Substitutions in a minibinder against a carbohydrate binding domain

The target was a carbohydrate binding domain.

Target sequence: MTDKQFVLTTMRDTGLARAQTLQAQAPDMTGTELYASEDYIPSFTAACEAMNMLEREAGFVCCSTAGRVVRLLQPYDSAIYNTQEPEDLPAQWGFVWSTDPDKALPFIAVSTSPYMTGDCCTYEGHVWRSGQDGNVWEPGSVGVKWEDLGEVPNG

Starting binder sequence: MEELLREIGEFIEEEARKVEEEGRDPVDFAEAFADKVIEAVKRYLGKDELTREDLAEVIAEMEKKGVLRAYIRVMFFYEFSKKYAGPV

Predicted structure:
Amino acid sequence: MTDKQFVLTTMRDTGLARAQTLQAQAPDMTGTELYASEDYIPSFTAACEAMNMLEREAGFVCCSTAGRVVRLLQPYDSAIYNTQEPEDLPAQWGFVWSTDPDKALPFIAVSTSPYMTGDCCTYEGHVWRSGQDGNVWEPGSVGVKWEDLGEVPNG
Amino acid sequence: MEELLREIGEFIEEEARKVEEEGRDPVDFAEAFADKVIEAVKRYLGKDELTREDLAEVIAEMEKKGVLRAYIRVMFFYEFSKKYAGPV
């Protein structure tokens, strides 16, 4: 084994071990903590390619194509539901949110995964923080508490 | 050690950017990063030949200090979907 082969193998094995440790810790992590460690969370696409969601356990975490961290609520046959993203499967996937405005993602209304006080989203070019629990309504909705944190940096 | 990890970390963030933004081959990225790690560790330790323990120790520090994040980010997309995104 060359030094280069050793380095490549060791880096890969180290990263995979870290990702596996994250999966074991995920049930005790907040959405904020999960988003801070998102580089170690597999993509939904990669997870489906590796194995059917029937073979995984509730609590498995991955990232949707849109970048949202989700938890598997119950195993399902991903060979049958093979064109759906987690956003299309709210009975199978629970969404978590970050309180870090730099990790805010576009607002989505998922009735089974509402925003809680402090959770952030983006909407119409601004970053918003929820001022209430159970929040499934977009920023600007009458009677709904969202704090405007300012414009999203150009991207 | 901290200066070594900073040097390696700056290198890999730029190399990852080339894959993500400029379409660079991720195999070339992985190999360039491995070459950089070996070269930088040799210079840091003042050695012409490294032991496996020398390399393993630095790689462990790279992971501990978050330097491997860019490597894993790129390689999950390109490698793990095919070979390594197995059961967890």

All structures, and all judgments of whether binding rose, fell or held, were computed rather than measured.

1. Binder Ile38 was changed to Arg, Leu55 to Glu and Arg69 to His. Ile38 and Leu55 had together covered target Asp3, Lys4, Phe6 and Val7, while Arg69 had formed a salt bridge with target Asp39. The variant was predicted to underperform the starting binder by a wide margin, so the latter remained the working design. No reliable binding geometry emerged, leaving no contacts to explain the loss.

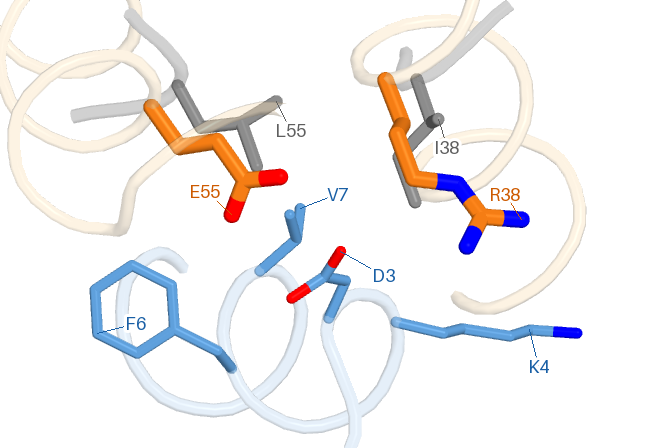
Leu55 to Glu and Ile38 to Arg, with old side chains gray, new ones orange, and target Asp3, Lys4, Phe6 and Val7 blue. Here and below, any dashes link polar atoms that lie close in one sampled model; a bond that most other predictions lack is treated as absent in the text.

2. Binder Phe76, on helix 4 against target Ala19 and Pro42, was changed to Leu. In this variant the predicted interaction was strengthened, and it became the working design. Leu76 touched target Ala19 and Tyr40, while binder Arg52 and Arg69 gained polar contacts. The smaller hydrophobic side chain may have let the helix settle more closely.

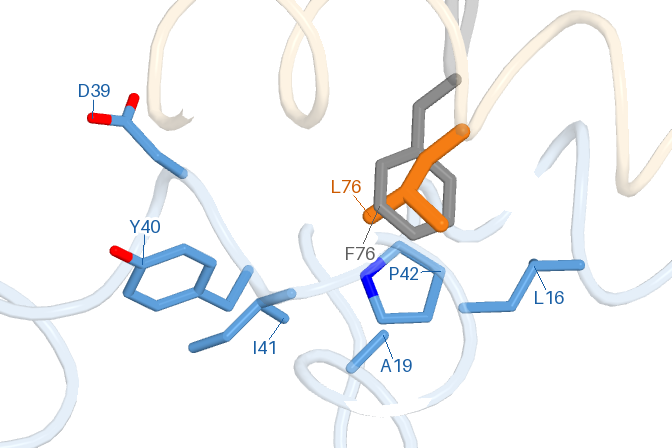
Phe76 to Leu, with target Ala19, Tyr40, Ile41 and Pro42.

3. Binder Ile72, on helix 4 against target Gly15 and Tyr40, was changed to Lys. With this substitution, the modelled complex was much weaker. Lys72 hydrogen-bonded to target Tyr40 but left Gly15, and binder Arg69 lost its hydrogen bonds to target Ala36 and Tyr40. A charged group probably suited this packing site poorly.

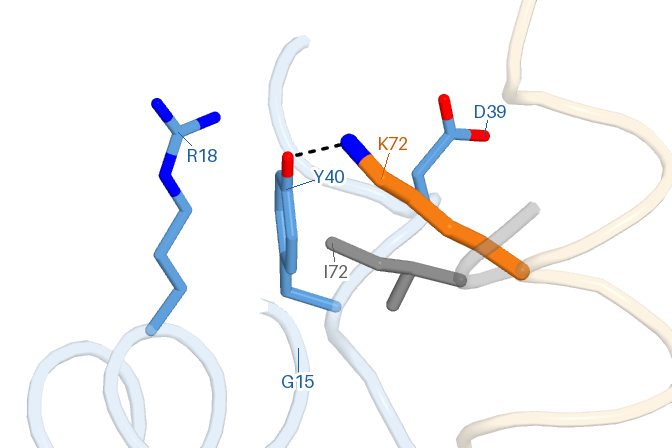
Ile72 to Lys, with target Gly15, Arg18, Asp39 and Tyr40.

4. Binder Phe33, on helix 2 beside target Met11, was changed to Trp. This was predicted to be a strongly affinity-reducing change. Trp33 still touched Met11, and binder Arg69 lost its hydrogen bond to target Tyr40. These small differences did not explain the size of the loss.

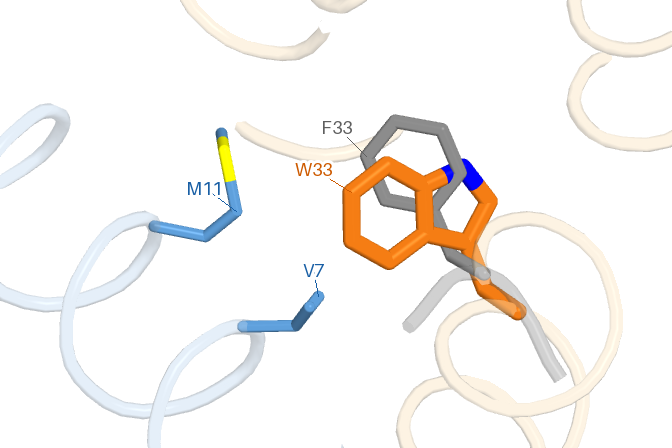
Phe33 to Trp, with target Val7 and Met11.

5. Binder Phe77, on helix 4 and only grazing target Ser43 and Ala46, was changed to Arg. The computed interaction gained greatly in strength, and the variant became the working design. Arg77 lay against Ser43 and hydrogen-bonded to it through its own backbone, while binder Met75 reached target Gly15 and Leu16. A polar residue probably suited this site better than an aromatic ring with little to rest on.

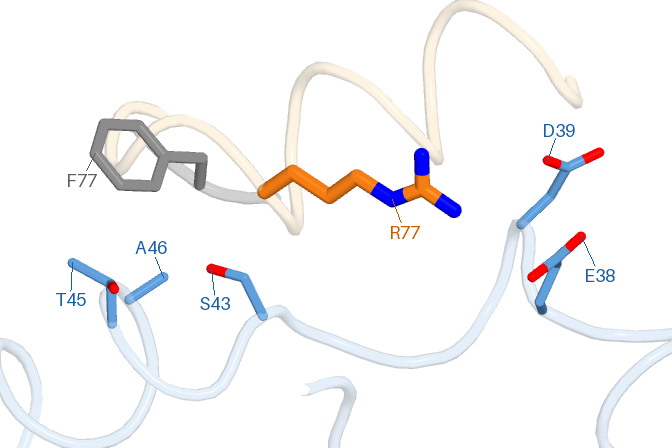
Phe77 to Arg, with target Glu38, Ser43 and Ala46.

6. Binder Ile72, still against target Gly15 and Tyr40, was changed to Met. Following this substitution, the binder was expected to bind less tightly than the working design. Met72 added target Leu16 to those contacts, but binder Met75 lost Gly15 and Leu16, suggesting that the methionines competed for one surface.

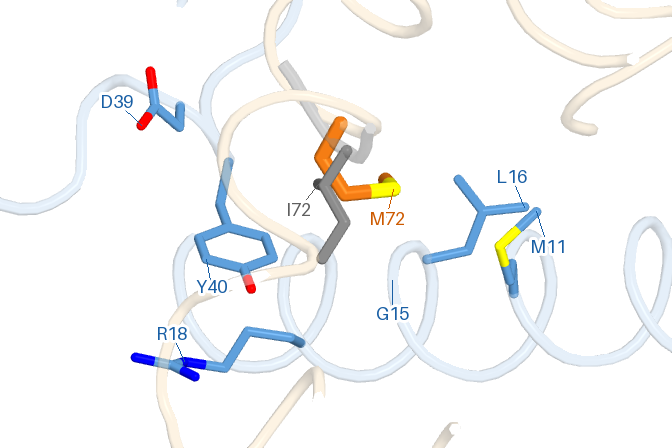
Ile72 to Met, with target Gly15, Leu16 and Tyr40.

7. Binder Glu31 was changed to Gly, Ala34 to Ile and Leu55 to Phe. On the target, Glu31 had touched Lys4, Ala34 had touched Val7 and Leu8, and Leu55 had covered Asp3, Phe6 and Val7. This binder was predicted to fall far short of the working design. Gly31 made no lasting contact, Ile34 additionally reached target Lys4 and Met11, and binder Ala56 lost target Phe6. Crowding by the larger side chains, or loosening of helix 2 by glycine, could have been responsible.

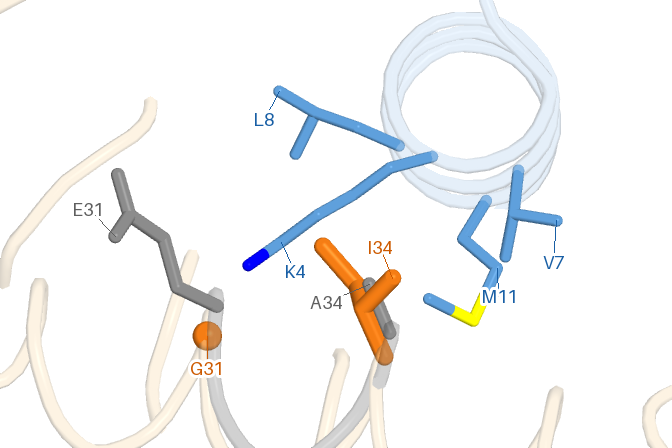
Ala34 to Ile and Glu31 to Gly, with target Lys4, Val7, Leu8 and Met11.

8. Binder Tyr84, a loop residue then lacking any consistent target contact, was changed to His. The predicted interaction was essentially preserved, and the working design kept Tyr84. His84 touched target Arg12, a contact that apparently added little.

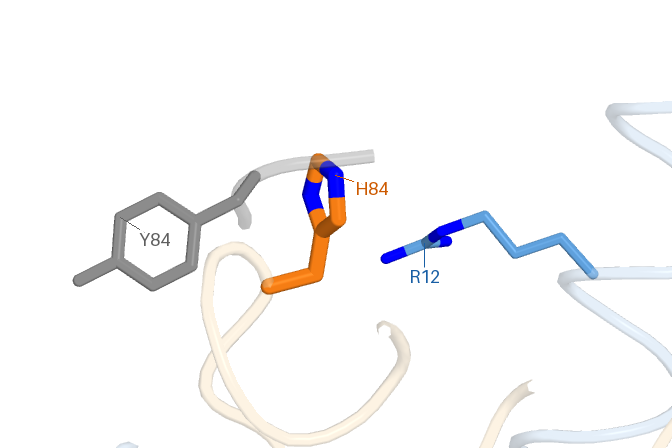
Tyr84 to His beside target Arg12, with the old binder superimposed on the new pose.

9. Binder Arg52 was changed to Met, Leu55 to Phe and Arg69 to His. Arg52 had bonded to the target's Met1 backbone and Asp3, near the patch under Leu55, and Arg69 to its Ala36 backbone, Asp39 and Tyr40. When these substitutions were introduced, the modelled complex was far weaker. Met52 kept only target Phe6, Phe55 covered the same patch, and His69 hydrogen-bonded to target Asp39. Losing the salt bridges to Asp3 and Asp39 was a plausible cause, although no substitution was isolated.

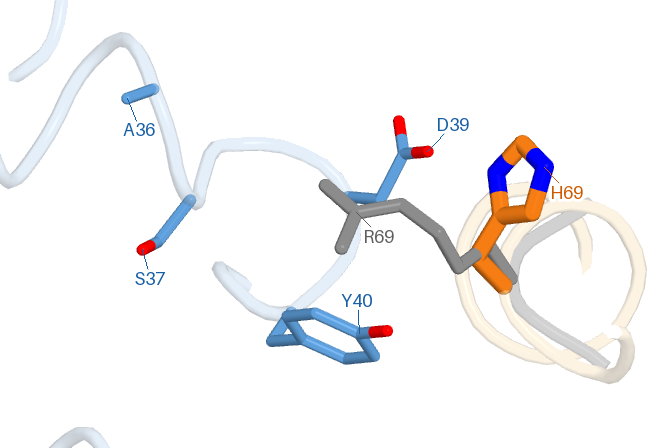
Arg69 to His, with target Ala36, Ser37, Asp39 and Tyr40.

10. Binder Arg69, linking helix 4 to target Ala36, Asp39 and Tyr40, was changed to Ser. This was computed to be an affinity-reducing change. Ser69 hydrogen-bonded to Asp39 but lacked the salt bridge and the other partners, and binder Leu76 lost target Ile41, Pro42 and Ser43. Arginine's reach and charge probably helped hold the helix against this target loop.

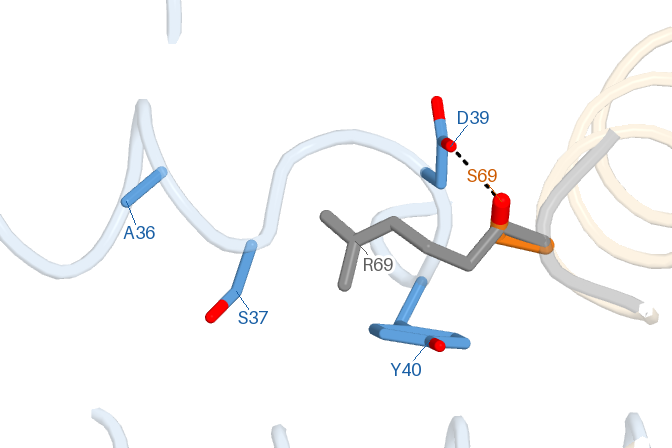
Arg69 to Ser, with target Ala36, Ser37, Asp39 and Tyr40.

11. Binder Leu68 was changed to Phe, Ile72 to Val and Lys82 to Tyr. On the target, Leu68 had brushed Met11 and Thr14, Ile72 had met Gly15 and Tyr40, and Lys82 had touched Glu49. The predicted interaction lost strength against the working design. Phe68 rested on target Thr14, Val72 kept the same partners, and Tyr82 found no stable contact. Thinner packing at position 72 or removal of a positive charge near target Glu49 may have contributed.

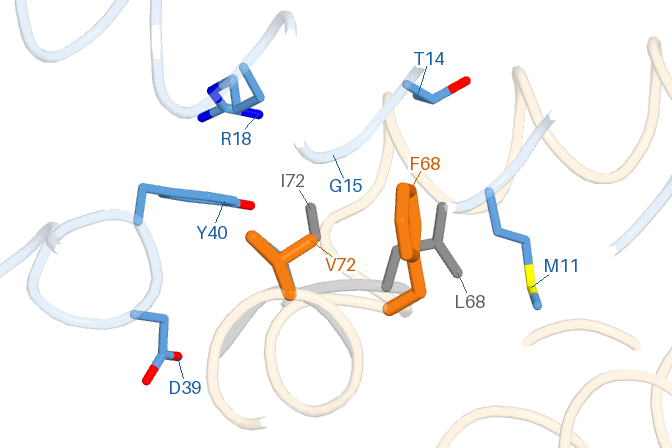
Ile72 to Val and Leu68 to Phe, with target Met11, Thr14, Gly15 and Tyr40.

12. Binder Leu55 was changed to Glu, Glu63 to Asp and Arg77 to Glu. On the target, Leu55 had covered Asp3, Phe6 and Val7, Glu63 had paired with Arg18, and Arg77 had engaged Ser43. Afterwards, the binder was expected to bind about as tightly as the working design, which was retained. In a shifted pose, Glu55 kept its contacts despite the like charge of target Asp3, Asp63 preserved the salt bridge, and Glu77 hydrogen-bonded to target Ser43. Position 77 thus seemed not to require a positive charge, although opposing effects could have cancelled.

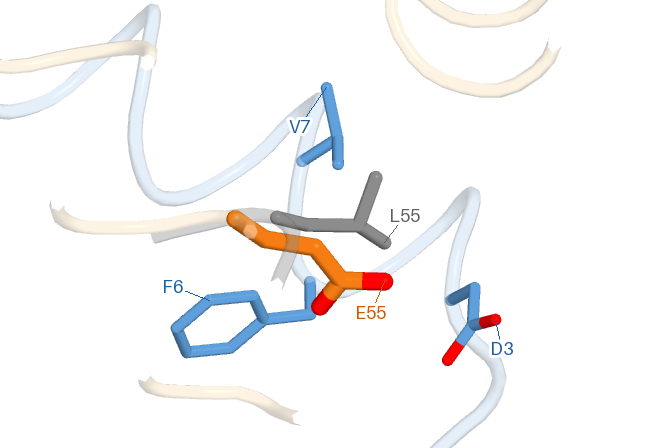
Leu55 to Glu, with target Asp3, Phe6 and Val7.

13. Binder Leu76 was changed to Phe, Glu79 to Lys and Pro87 to Gln. Leu76 had contacted target Ala19 and Tyr40 through Ser43, Glu79 had touched target Ala46 and Glu49, and Pro87 had no regular partner. This binder was predicted to underperform the working design severely. Phe76 only skimmed the target and Lys79 had no lasting contact, while Gln87 reached target Leu16 and Gln20. Lost packing at position 76 was a likely contributor, consistent with variant 2.

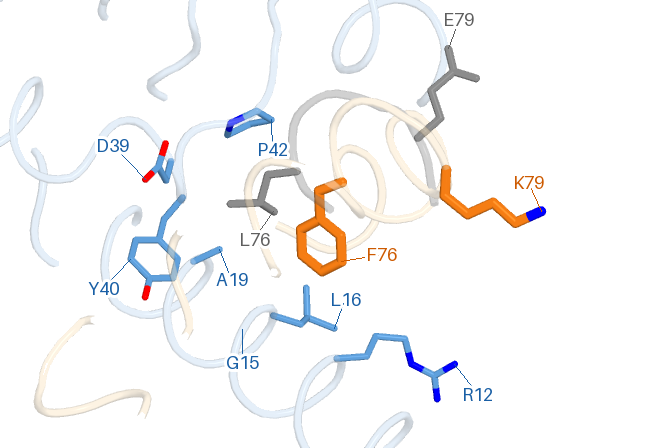
Leu76 to Phe and Glu79 to Lys, with target Leu16, Ala19, Tyr40 and Pro42.

14. Binder Glu31 was changed to Tyr, Ile38 to Ser and Arg69 to Asp. On the target, Glu31 had touched Lys4, Ile38 had covered Asp3, Lys4 and Val7, and Arg69 had held Ala36, Asp39 and Tyr40. In this variant the modelled interaction was greatly weakened. The binder shifted, with Tyr31 on target Leu8 and Ser38 scarcely in contact. Asp69 paired with target Arg18 but lay near the target's acidic Asp39. Repulsion and lost hydrophobic packing may both have mattered.

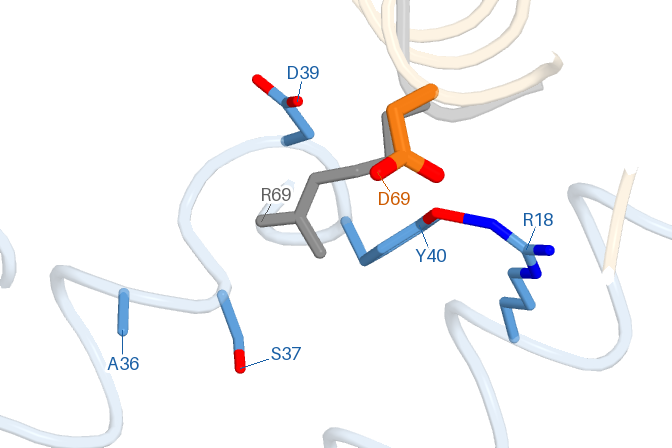
Arg69 to Asp, with target Arg18, Ala36, Asp39 and Tyr40.

15. Binder Glu63 was changed to Asp, Ile72 to Met and Pro87 to Gln. Glu63 had contacted target Thr14 and Arg18, Ile72 had met target Gly15 and Tyr40, and Pro87 had no persistent contact. With these substitutions the predicted complex was tighter, and the variant became the working design. Asp63 added packing to its salt bridge with target Arg18, Met72 and Gln87 both reached target Leu16, and the Gln87 backbone hydrogen-bonded to target Gln20. Because Met72 alone had been unfavorable, the gain presumably depended on one or both accompanying substitutions.

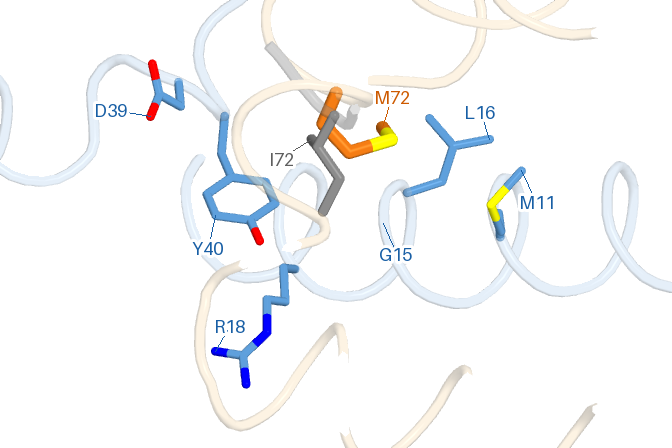
Ile72 to Met, with target Gly15, Leu16, Arg18 and Tyr40.

16. Binder Glu79, a loop residue now in marginal contact with target Ala46, was changed to Val. The change was predicted to reduce affinity and was not kept. Val79 made no stable contact, binder Arg77 lost its bonds to target Glu38, and binder Lys83 approached the like charge of target Arg12. The effect was probably indirect, through rearrangement of the binder loop.

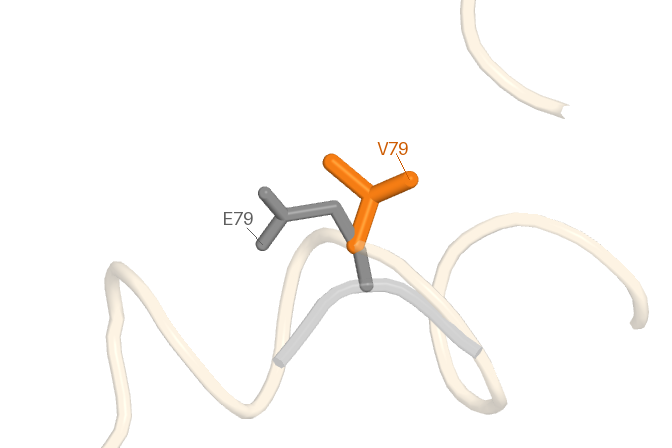
Glu79 to Val, with no target residue near enough to be drawn.

Variant 15 was the best overall, with predicted binding far stronger than that of the starting binder. It carried Glu63 to Asp, Ile72 to Met, Phe76 to Leu, Phe77 to Arg and Pro87 to Gln.

Final binder sequence: MEELLREIGEFIEEEARKVEEEGRDPVDFAEAFADKVIEAVKRYLGKDELTREDLAEVIAEMDKKGVLRAYMRVMLRYEFSKKYAGQV

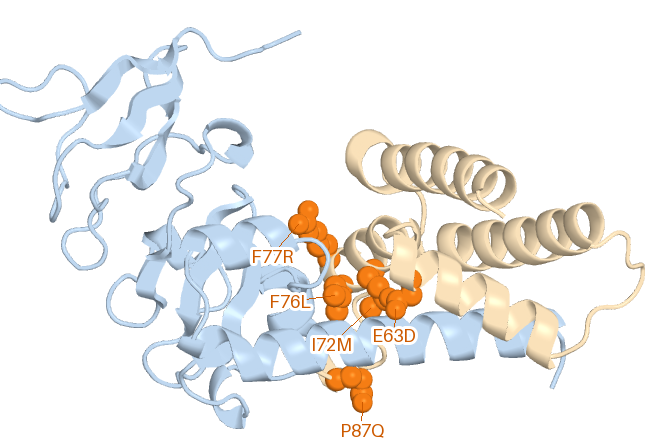
The final complex, with the target pale blue, the binder pale orange and side chains that differ from the start as orange spheres.

The predictions favored a binder that laid a hydrophobic face (Phe33, Ala34, Ile38, Leu55 and Ile59) along the target helix bearing Phe6, Val7 and Met11. Salt bridges surrounded this face, from binder Asp35, Arg52 and Asp63 to target Lys4, Asp3 and Arg18, respectively. Against the target loop from Glu38 to Ser43, they favored a long, positive Arg at binder position 69, Leu over Phe at 76, and a polar residue such as Arg at 77. Position 72 did best with a nonpolar side chain, either Ile or, alongside Asp63 and Gln87, Met.

As single substitutions, the predictions disfavored Trp at 33, Ser at 69, Lys at 72 and Val at 79. Polar residues at 38, added bulk at 34 or 55, and loss of Arg52 also appeared in much poorer variants, but only in combination, so those cautions were less certain.